Nanobody mutations against a STAS domain protein from Leptospira

The target is a STAS domain protein from Leptospira.

Target sequence: MEYIRKYSYFEIRKKTKAVEIEPLVAEVNDQVLNELNSVLAMAFYETNRHVKLEISKFDTLPFTVIEKLIKYALDLREKNRVLILSKPKPPIRKYIKTFSLEELILIL

Starting nanobody (VHH), numbered sequentially along the chain: QLQLVESGGGLVQAGGSLRLSCTASGSTGMMGWFRQGPGKEREFVAVIFWGDGLTYYVDSVKGRFTISRDNAKNTLYLQMNSLKSEDTAVYYCAASGEGGDPLRYWGKGTRVTVSS

This is the structural model for those sequences.
């Protein structure tokens, strides 16, 4: 029986080939970031699913989050898995281009 | 080097249907469609993963467009129904290589024009 973990700031949907993560809040504070780390760790140690993070609520992302996402995408890639970032707002699209994230991450 | 060739674009009246095709020269991990309308940036349309056929769509095409593939022909399809003038764009096929690579390979595009 699957262990179920409850999250305050993220909704998790497990699909056949993907774990989909949707933030429930627009603010990126320390509590949200700590929980994001827990959510990403859970998604990584789940089966061989891809990981999708919807970012439509965020106007910006701290550089430390971008750095974590890059490392996370590299770790997934070693296991033939893809990090997917969906619905970036224009400020985050600028970061995507600045860091060339589309070379490592599927941007939808 | 993976090559992607799109076809099926053309002129169609609003409310009509069109089916785009994209043939890949070899194996892919996932494939998708993007489009670029006049004076706009390229935007995501749809993507399909191998295996169980997991798909994602941009909100504006949900219920109208269907992405699919034929493994025997290495061919990706986009069935476009209930077309709107806003769907006018050059449609690009994109694919990953095998494994966990992101979409790296791009076709030259096929033009879709939706008239009133």
């Amino acid at each position: 029986m699957e262990y179920i973990r409850k999250y305050s700031y993220f909704e998790i949907r497990k699909k056949t080939k993907a774990v989909e993560i949707e933030p429930l809040v627009a603010e990126v504070n320390d509590q949200v970031l700590n929980e994001l780390n827990s959510v990403l760790a859970m998604a990584f140690y789940e089966t061989n699913r891809h990981v999708k993070l919807e970012i439509s609520k965020f106007d910006t992302l701290p550089f430390t989050v971008i750095e974590k996402l890059i490392k996370y995408a590299l770790d997934l890639r070693e296991k033939n898995r893809v990090l997917i970032l969906s619905k970036p707002k224009p400020p985050i699209r600028k970061y995507i281009k600045t860091f060339s994230l589309e070379e490592l991450i599927l941007i939808l | 080097q993976l090559q992607l060739v799109e076809s099926g674009g053309g002129l169609v009246q609003a409310g009509g249907s069109l089916r785009l095709s994209c043939t890949a020269s070899g194996s892919t991990g996932m494939m998708g469609w993007f489009r670029q309308g006049p004076g706009k940036e390229r935007e995501f349309v749809a993507v399909i993963f191998w295996g169980d056929g997991l798909t994602y769509y941009v909100d504006s095409v949900k219920g109208r467009f269907t992405i699919s593939r034929d493994n025997a022909k290495n061919t990706l399809y986009l069935q476009m129904n209930s077309l709107k003038s806003e769907d006018t764009a050059v449609y690009y096929c994109a694919a990953s290589g095998e494994g966990g690579d992101p979409l790296r390979y791009w076709g030259k595009g096929t033009r879709v024009t939706v008239s009133s």

All structures and outcomes here are computed predictions, and none has been tested by experiment.

1. Problem: What does the nanobody mutation P102K do? Solution: It is predicted to weaken binding, so the starting design remains the baseline. P102, in the nanobody's CDR3 loop, rests against target helix residues E103 and L104. A lysine might seem a good partner for the glutamate, but the mutant has no reliable placement on the target. Proline's compact ring and rigid backbone may help shape the loop for this surface.

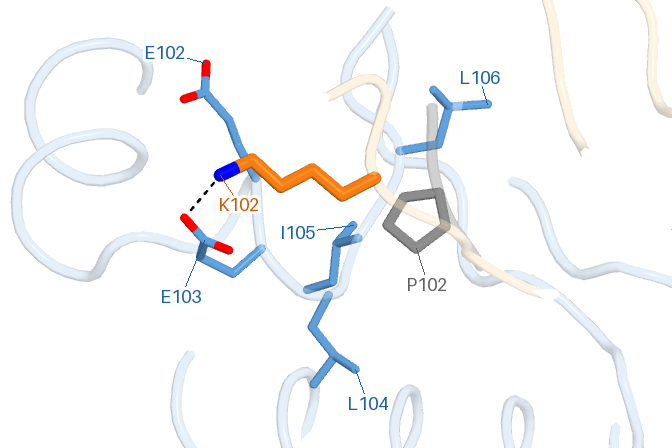
P102K near target E102, E103, L104, I105 and L106, with the old side chain gray, the new one orange and target residues blue. Only one of the repeated predictions is pictured each time, with dashes for its possible hydrogen bonds; the description keeps to bonds found in a majority of the models.

2. Problem: How does adding a hydroxyl through F49Y affect the nanobody? Solution: The mutant is predicted to bind much more weakly and is set aside. F49 lies against target strand residues H50 and I84, whereas the tyrosine version yields no convincing complex. The site may lack either room for the hydroxyl or a partner to hydrogen-bond with it.

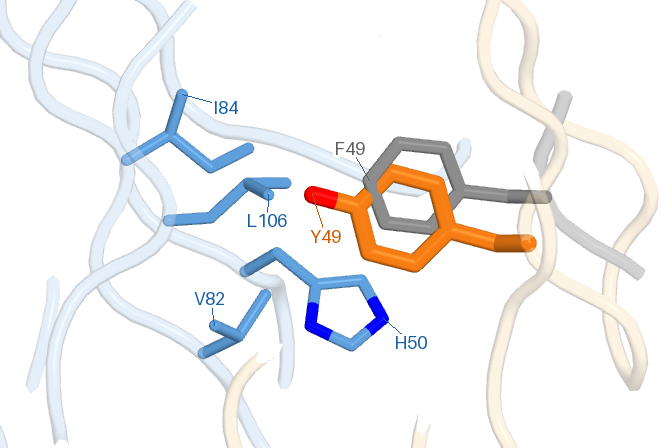
F49Y beside target H50, V82, I84 and L106.

3. Problem: What happens when P102Y puts an aromatic ring in CDR3? Solution: The mutant comes out far behind in the prediction, and proline stays. The baseline's contacts with target E103 and L104 give way to an uncertain arrangement. Since neutral tyrosine and charged lysine both lose, added bulk or lost rigidity is a likelier cause than charge.

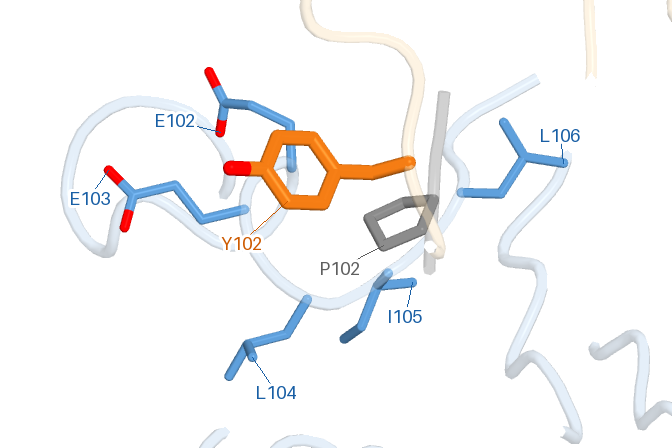
P102Y with target residues E102 through L106.

4. Problem: How does L103K, at the next CDR3 position, compare with the baseline? Solution: It is predicted to weaken binding greatly and is dropped. Nanobody L103 meets target L106 in a nonpolar contact between leucines. The lysine mutant cannot be placed with confidence, plausibly because a charge would have to shed water against a hydrophobic strand residue.

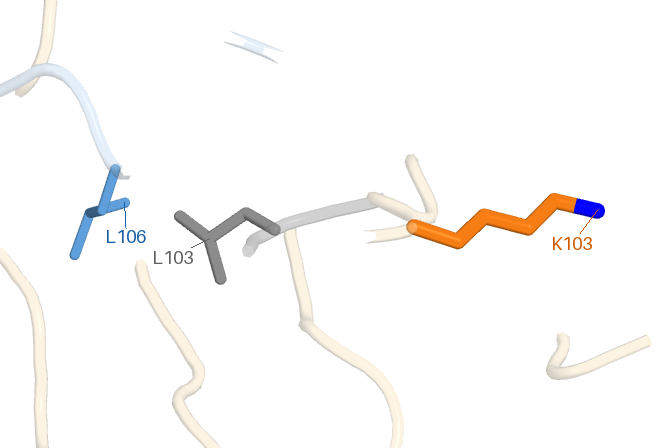
L103K near target L106, with the mutant laid onto the baseline's pose.

5. Problem: What follows from exchanging a CDR3 arginine for isoleucine in R104I? Solution: Predicted binding is far weaker, so arginine is retained. Nanobody R104 sits close to target R77, and removing one of two neighboring positive charges might be expected to help. Instead the mutant has no dependable binding position, a result the baseline's contacts do not explain.

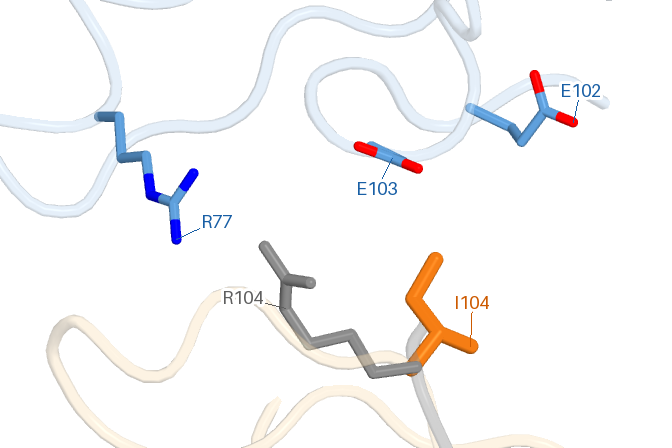
R104I superimposed on the baseline's pose, with target R77, E102 and E103.

6. Problem: What is the effect of giving a CDR3 glycine a side chain through G99N? Solution: The mutant is predicted to bind more tightly and becomes the baseline. G99 only grazes target N80, while N99 settles against it. A small polar amide suits a neighbor of the same kind, and the fuller contact probably accounts for the gain.

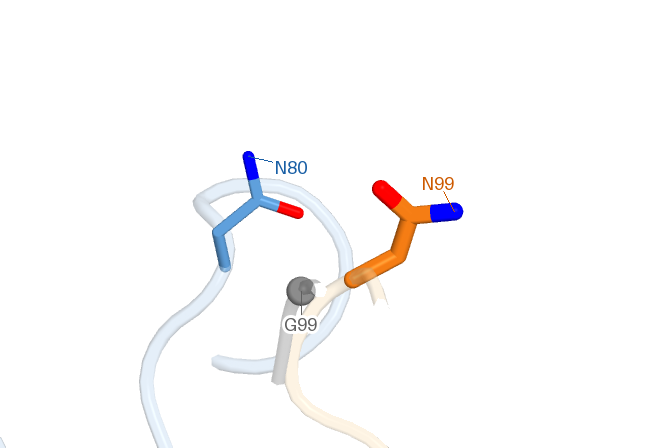
G99N next to target N80.

7. Problem: With G99N in place, how does P102K fare? Solution: It falls far behind in the prediction and is not kept. K102 forms a salt bridge with target E103 and touches target E102, but gives up proline's contact with target L104. Elsewhere, nanobody M30 loses target V82, and nanobody R104 moves away from target R77. The new charge pair apparently cannot repay the lost nonpolar packing.

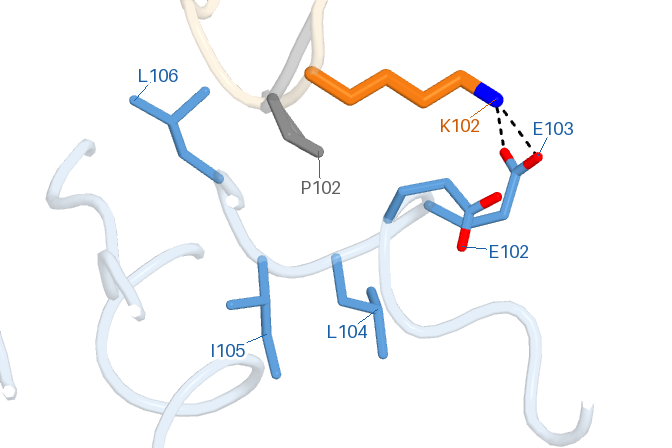
P102K in the G99N background, with target E102 through L106.

8. Problem: What does replacing the new asparagine through N99L do? Solution: It is predicted to weaken binding sharply, and N99 stays. The contact with target N80 disappears, L99 finds no consistent partner, and the nanobody sits differently on the target. Glycine and asparagine both tolerate backbone turns that leucine disfavors, so loop shape may matter here as well as polarity.

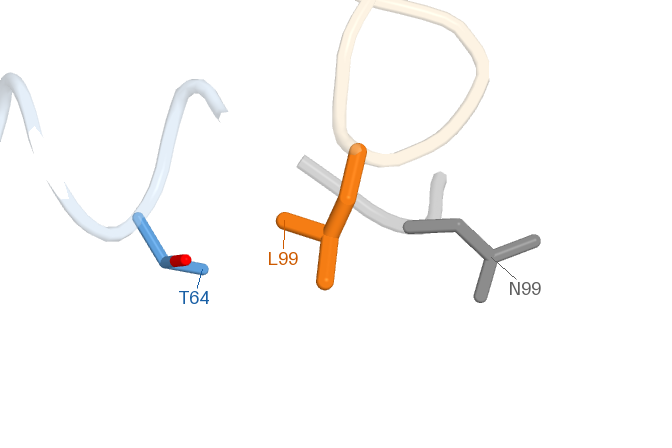
N99L near target T64, with the baseline nanobody laid onto the mutant's pose.

9. Problem: How does the nanobody respond to Y56D, just past CDR2? Solution: The mutant is predicted to bind far more weakly, leaving the baseline unchanged. Y56 hydrogen-bonds to target E20 and lies across the strand residues E20, K52, I84 and L108. With aspartate, no well-defined complex emerges. The short acid probably cannot cover that surface and may repel E20.

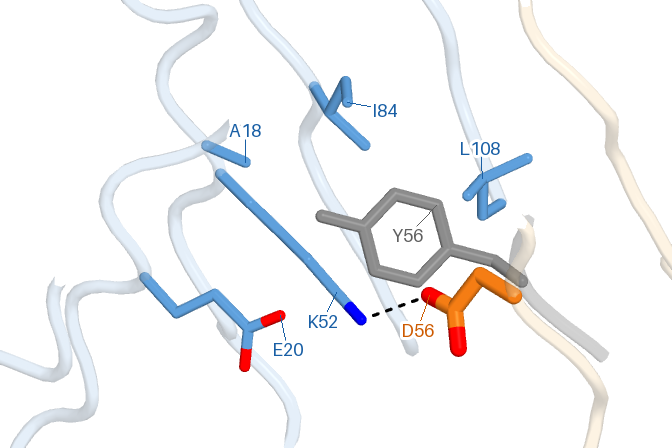
Y56D among target A18, E20, K52, I84 and L108.

10. Problem: What comes of M30I, a swap of nonpolar residues in CDR1? Solution: It is predicted to strengthen binding, making M30I/G99N the baseline. M30 contacts target V82 and L106, whereas I30 only brushes V82. Meanwhile, nanobody P102 gains a contact with L106, and nanobody R104 is no longer near the like charge of target R77. The benefit may therefore be indirect, with the shorter side chain letting CDR3 settle differently.

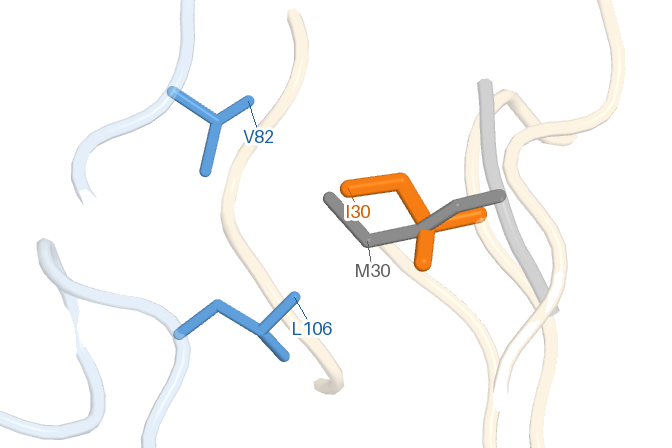
M30I beside target V82 and L106.

11. Problem: How does P102K perform in the M30I/G99N background? Solution: It comes out behind in the prediction, so proline is kept. Here P102 touches target E103, L104, I105 and L106. Lysine reaches target E102 and forms a salt bridge with E103, but leaves the hydrophobic residues. Although nanobody L54 also gains a contact with target H50, trading that packing for a charge pair again appears unfavorable.

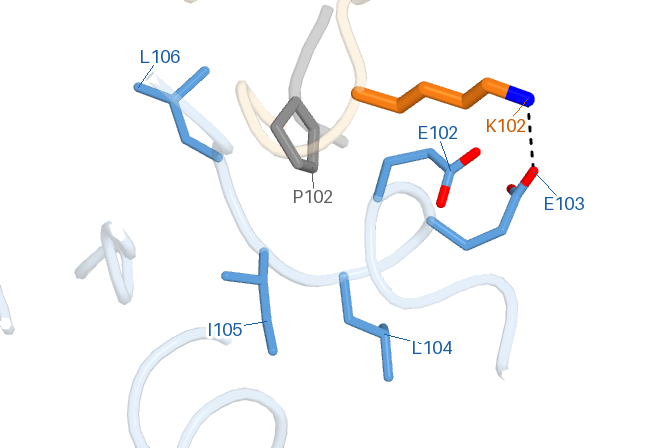
P102K in the M30I/G99N background, with target E102 through L106.

12. Problem: What happens when Y56P introduces a proline into the nanobody? Solution: Predicted binding weakens greatly, and the mutation is discarded. Y56 supplies a hydrogen bond to target E20 and packing against E20, K52 and L108, while the mutant's position on the target is uncertain. Proline has neither the reach nor the hydroxyl of tyrosine, and it may also distort the nanobody's strand.

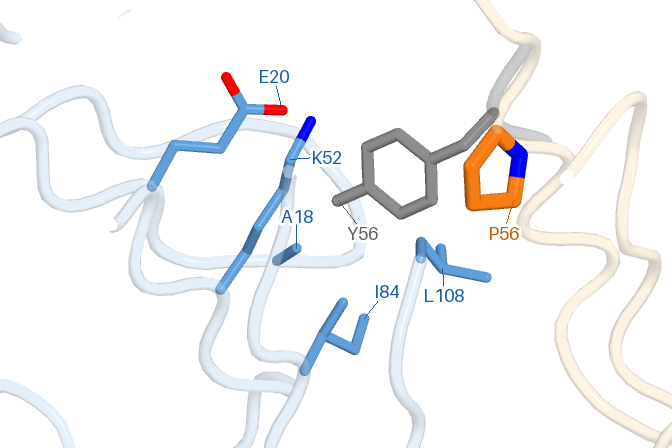
Y56P with target A18, E20, K52, I84 and L108.

13. Problem: What does enlarging a nanobody framework residue through V47F do? Solution: The mutant trails far behind in the prediction, and valine stays. V47 sits against target L108, but F47 meets target F99 in a different binding arrangement. The ring is probably too large for the original space, even though it is just as suited to a nonpolar neighbor.

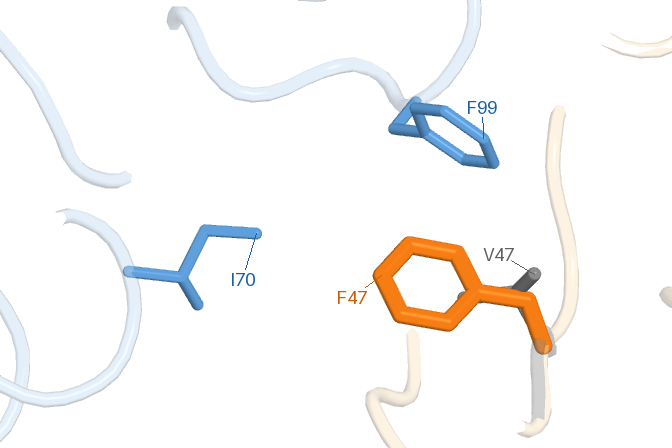
V47F near target I70 and F99, with the baseline nanobody laid onto the mutant's pose.

14. Problem: How does a neutral amide fare in the nanobody mutant Y56N? Solution: It is predicted to bind much more weakly and is not carried forward. Tyrosine's contacts with target E20, K52 and L108 give way to a complex that cannot be modelled reliably. Asparagine can donate a hydrogen bond and carries no charge, so the result suggests that the ring's length and broad surface matter.

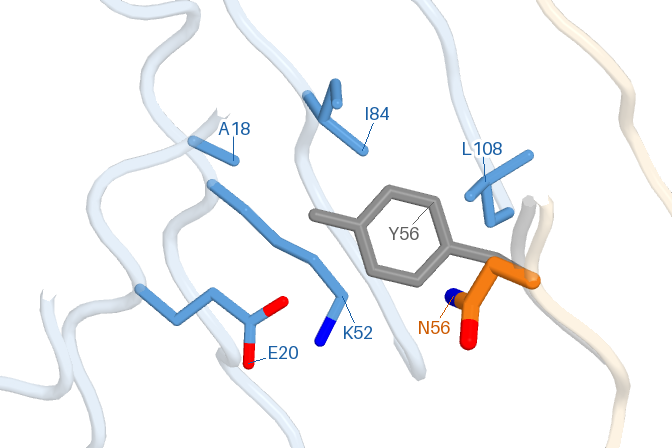
Y56N superimposed on the baseline's pose, with target A18, E20, K52, I84 and L108.

15. Problem: What is the result of D101V, which replaces a CDR3 acid with valine? Solution: The mutant comes out ahead in the prediction, and M30I/G99N/D101V becomes the baseline. D101 forms a salt bridge with target R77. V101 instead holds R77 through a backbone hydrogen bond and nestles against target V82, L104 and I105. Nanobody R104 gains a salt bridge with target E103, and nanobody L54 reaches target A18 and H50, while nanobody P102 lets go of target L104, I105 and L106. Valine seems to suit this hydrophobic patch, with the new charge pair perhaps offsetting the old one.

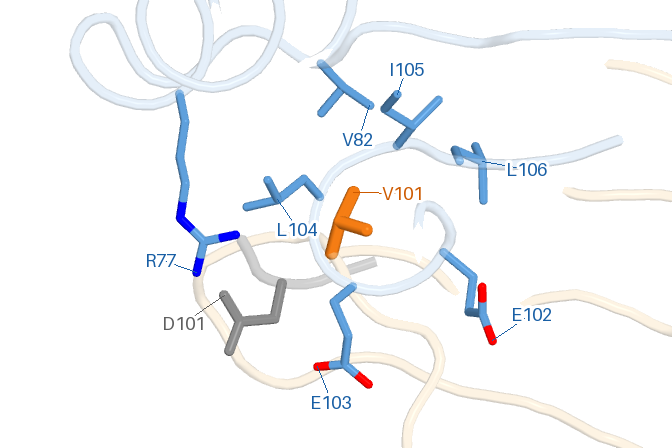
D101V with target R77, V82 and E102 through L106.

16. Problem: What does Y56D do once D101V is present? Solution: It is predicted to weaken binding severely, so tyrosine remains. D56 forms a salt bridge with target K52 but lacks tyrosine's hydrogen bond to target E20 and its packing across the strands. Elsewhere, nanobody I30 gains target L106, nanobody D52 gains a backbone hydrogen bond to target K17, and nanobody L54 loses target A18. The additions appear to be a poor substitute for the aromatic ring.

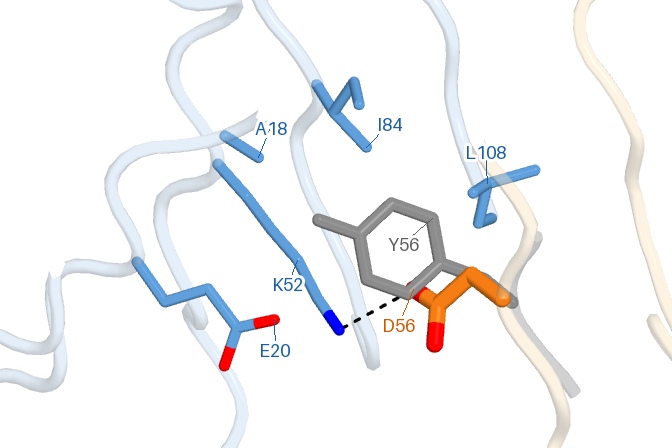
Y56D in the M30I/G99N/D101V background, with target A18, E20, K52, I84 and L108.

17. Problem: How does L54E, which adds an acid to CDR2, compare with the baseline? Solution: The mutant is predicted to bind far more weakly and is dropped. L54 touches target K17, A18 and H50, whereas E54 keeps only K17 and forms no salt bridge with it. Nanobody Y56 also loses its hydrogen bond and packing with target E20, and nanobody V101 loses target V82. Leucine's nonpolar bulk may help seat the surrounding interface.

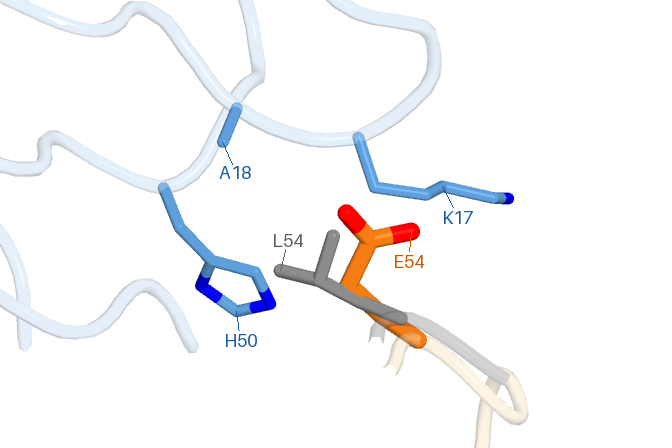
L54E beside target K17, A18 and H50.

18. Problem: What happens when L103H places a histidine in CDR3? Solution: The mutant comes out far behind in the prediction, and leucine stays. H103 still touches target L106, as L103 does. However, nanobody V101 loses target V82, L104 and I105, while nanobody P102 returns to target L104, I105 and L106. As with lysine, a more polar side chain seems ill suited here, and this one also appears to undo valine's packing.

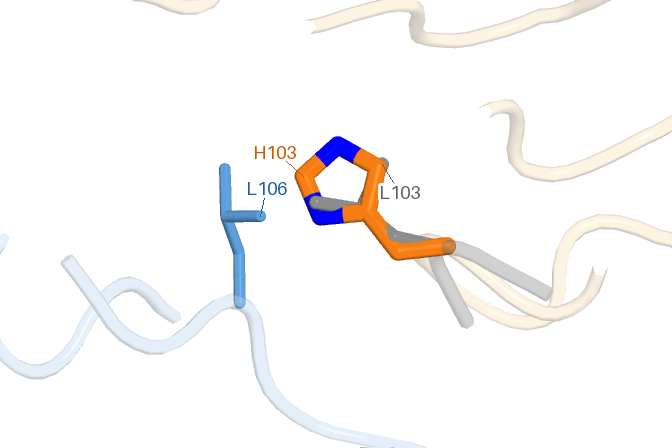
L103H next to target L106.

The best design overall is M30I/G99N/D101V, which is predicted to bind much more tightly than the starting nanobody and has a confidently modelled interface.

Final sequence: QLQLVESGGGLVQAGGSLRLSCTASGSTGIMGWFRQGPGKEREFVAVIFWGDGLTYYVDSVKGRFTISRDNAKNTLYLQMNSLKSEDTAVYYCAASGENGVPLRYWGKGTRVTVSS

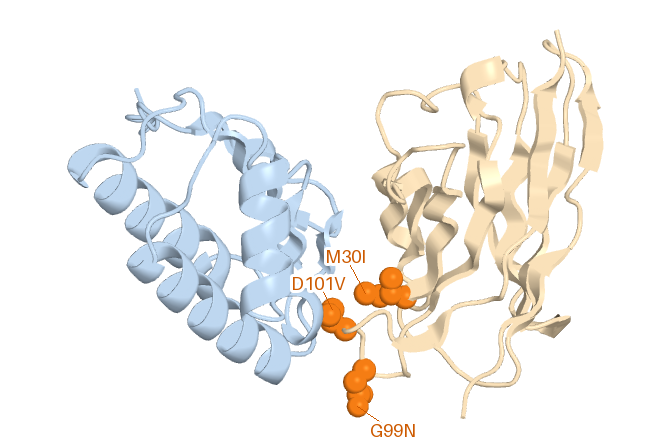
The whole final complex, with the target pale blue, the nanobody pale orange and the side chains of M30I/G99N/D101V as orange spheres.

The predictions favor a binder that covers the target's strands with well-fitted nonpolar and aromatic side chains. Nanobody F44 and V47 meet target L108, F49 lies against target H50, V82, I84 and L106, L54 covers target K17, A18 and H50, and L103 meets target L106. Nanobody position 56 favors tyrosine, which combines broad packing with a hydrogen bond to target E20.

In CDR3, the predictions favor valine at 101 for the patch formed by target V82, L104 and I105, proline at 102, and arginine at 104 to pair with target E103. Further polar contacts come from nanobody D59, in a salt bridge with target K87, and nanobody D52, which hydrogen-bonds to target H50. The nanobody's N99 and I30 are also preferred, though neither is a main contact in the final complex.

The changes to avoid in the nanobody, according to these predictions, are extra bulk at 47, a hydroxyl at 49, charged or polar replacements for the leucines at 54 and 103, short side chains at 56, leucine at 99, lysine or tyrosine at 102, and isoleucine at 104. At positions 56, 101 and 102, the side chain that packs against hydrophobic target residues is predicted to do better than the one that forms a salt bridge.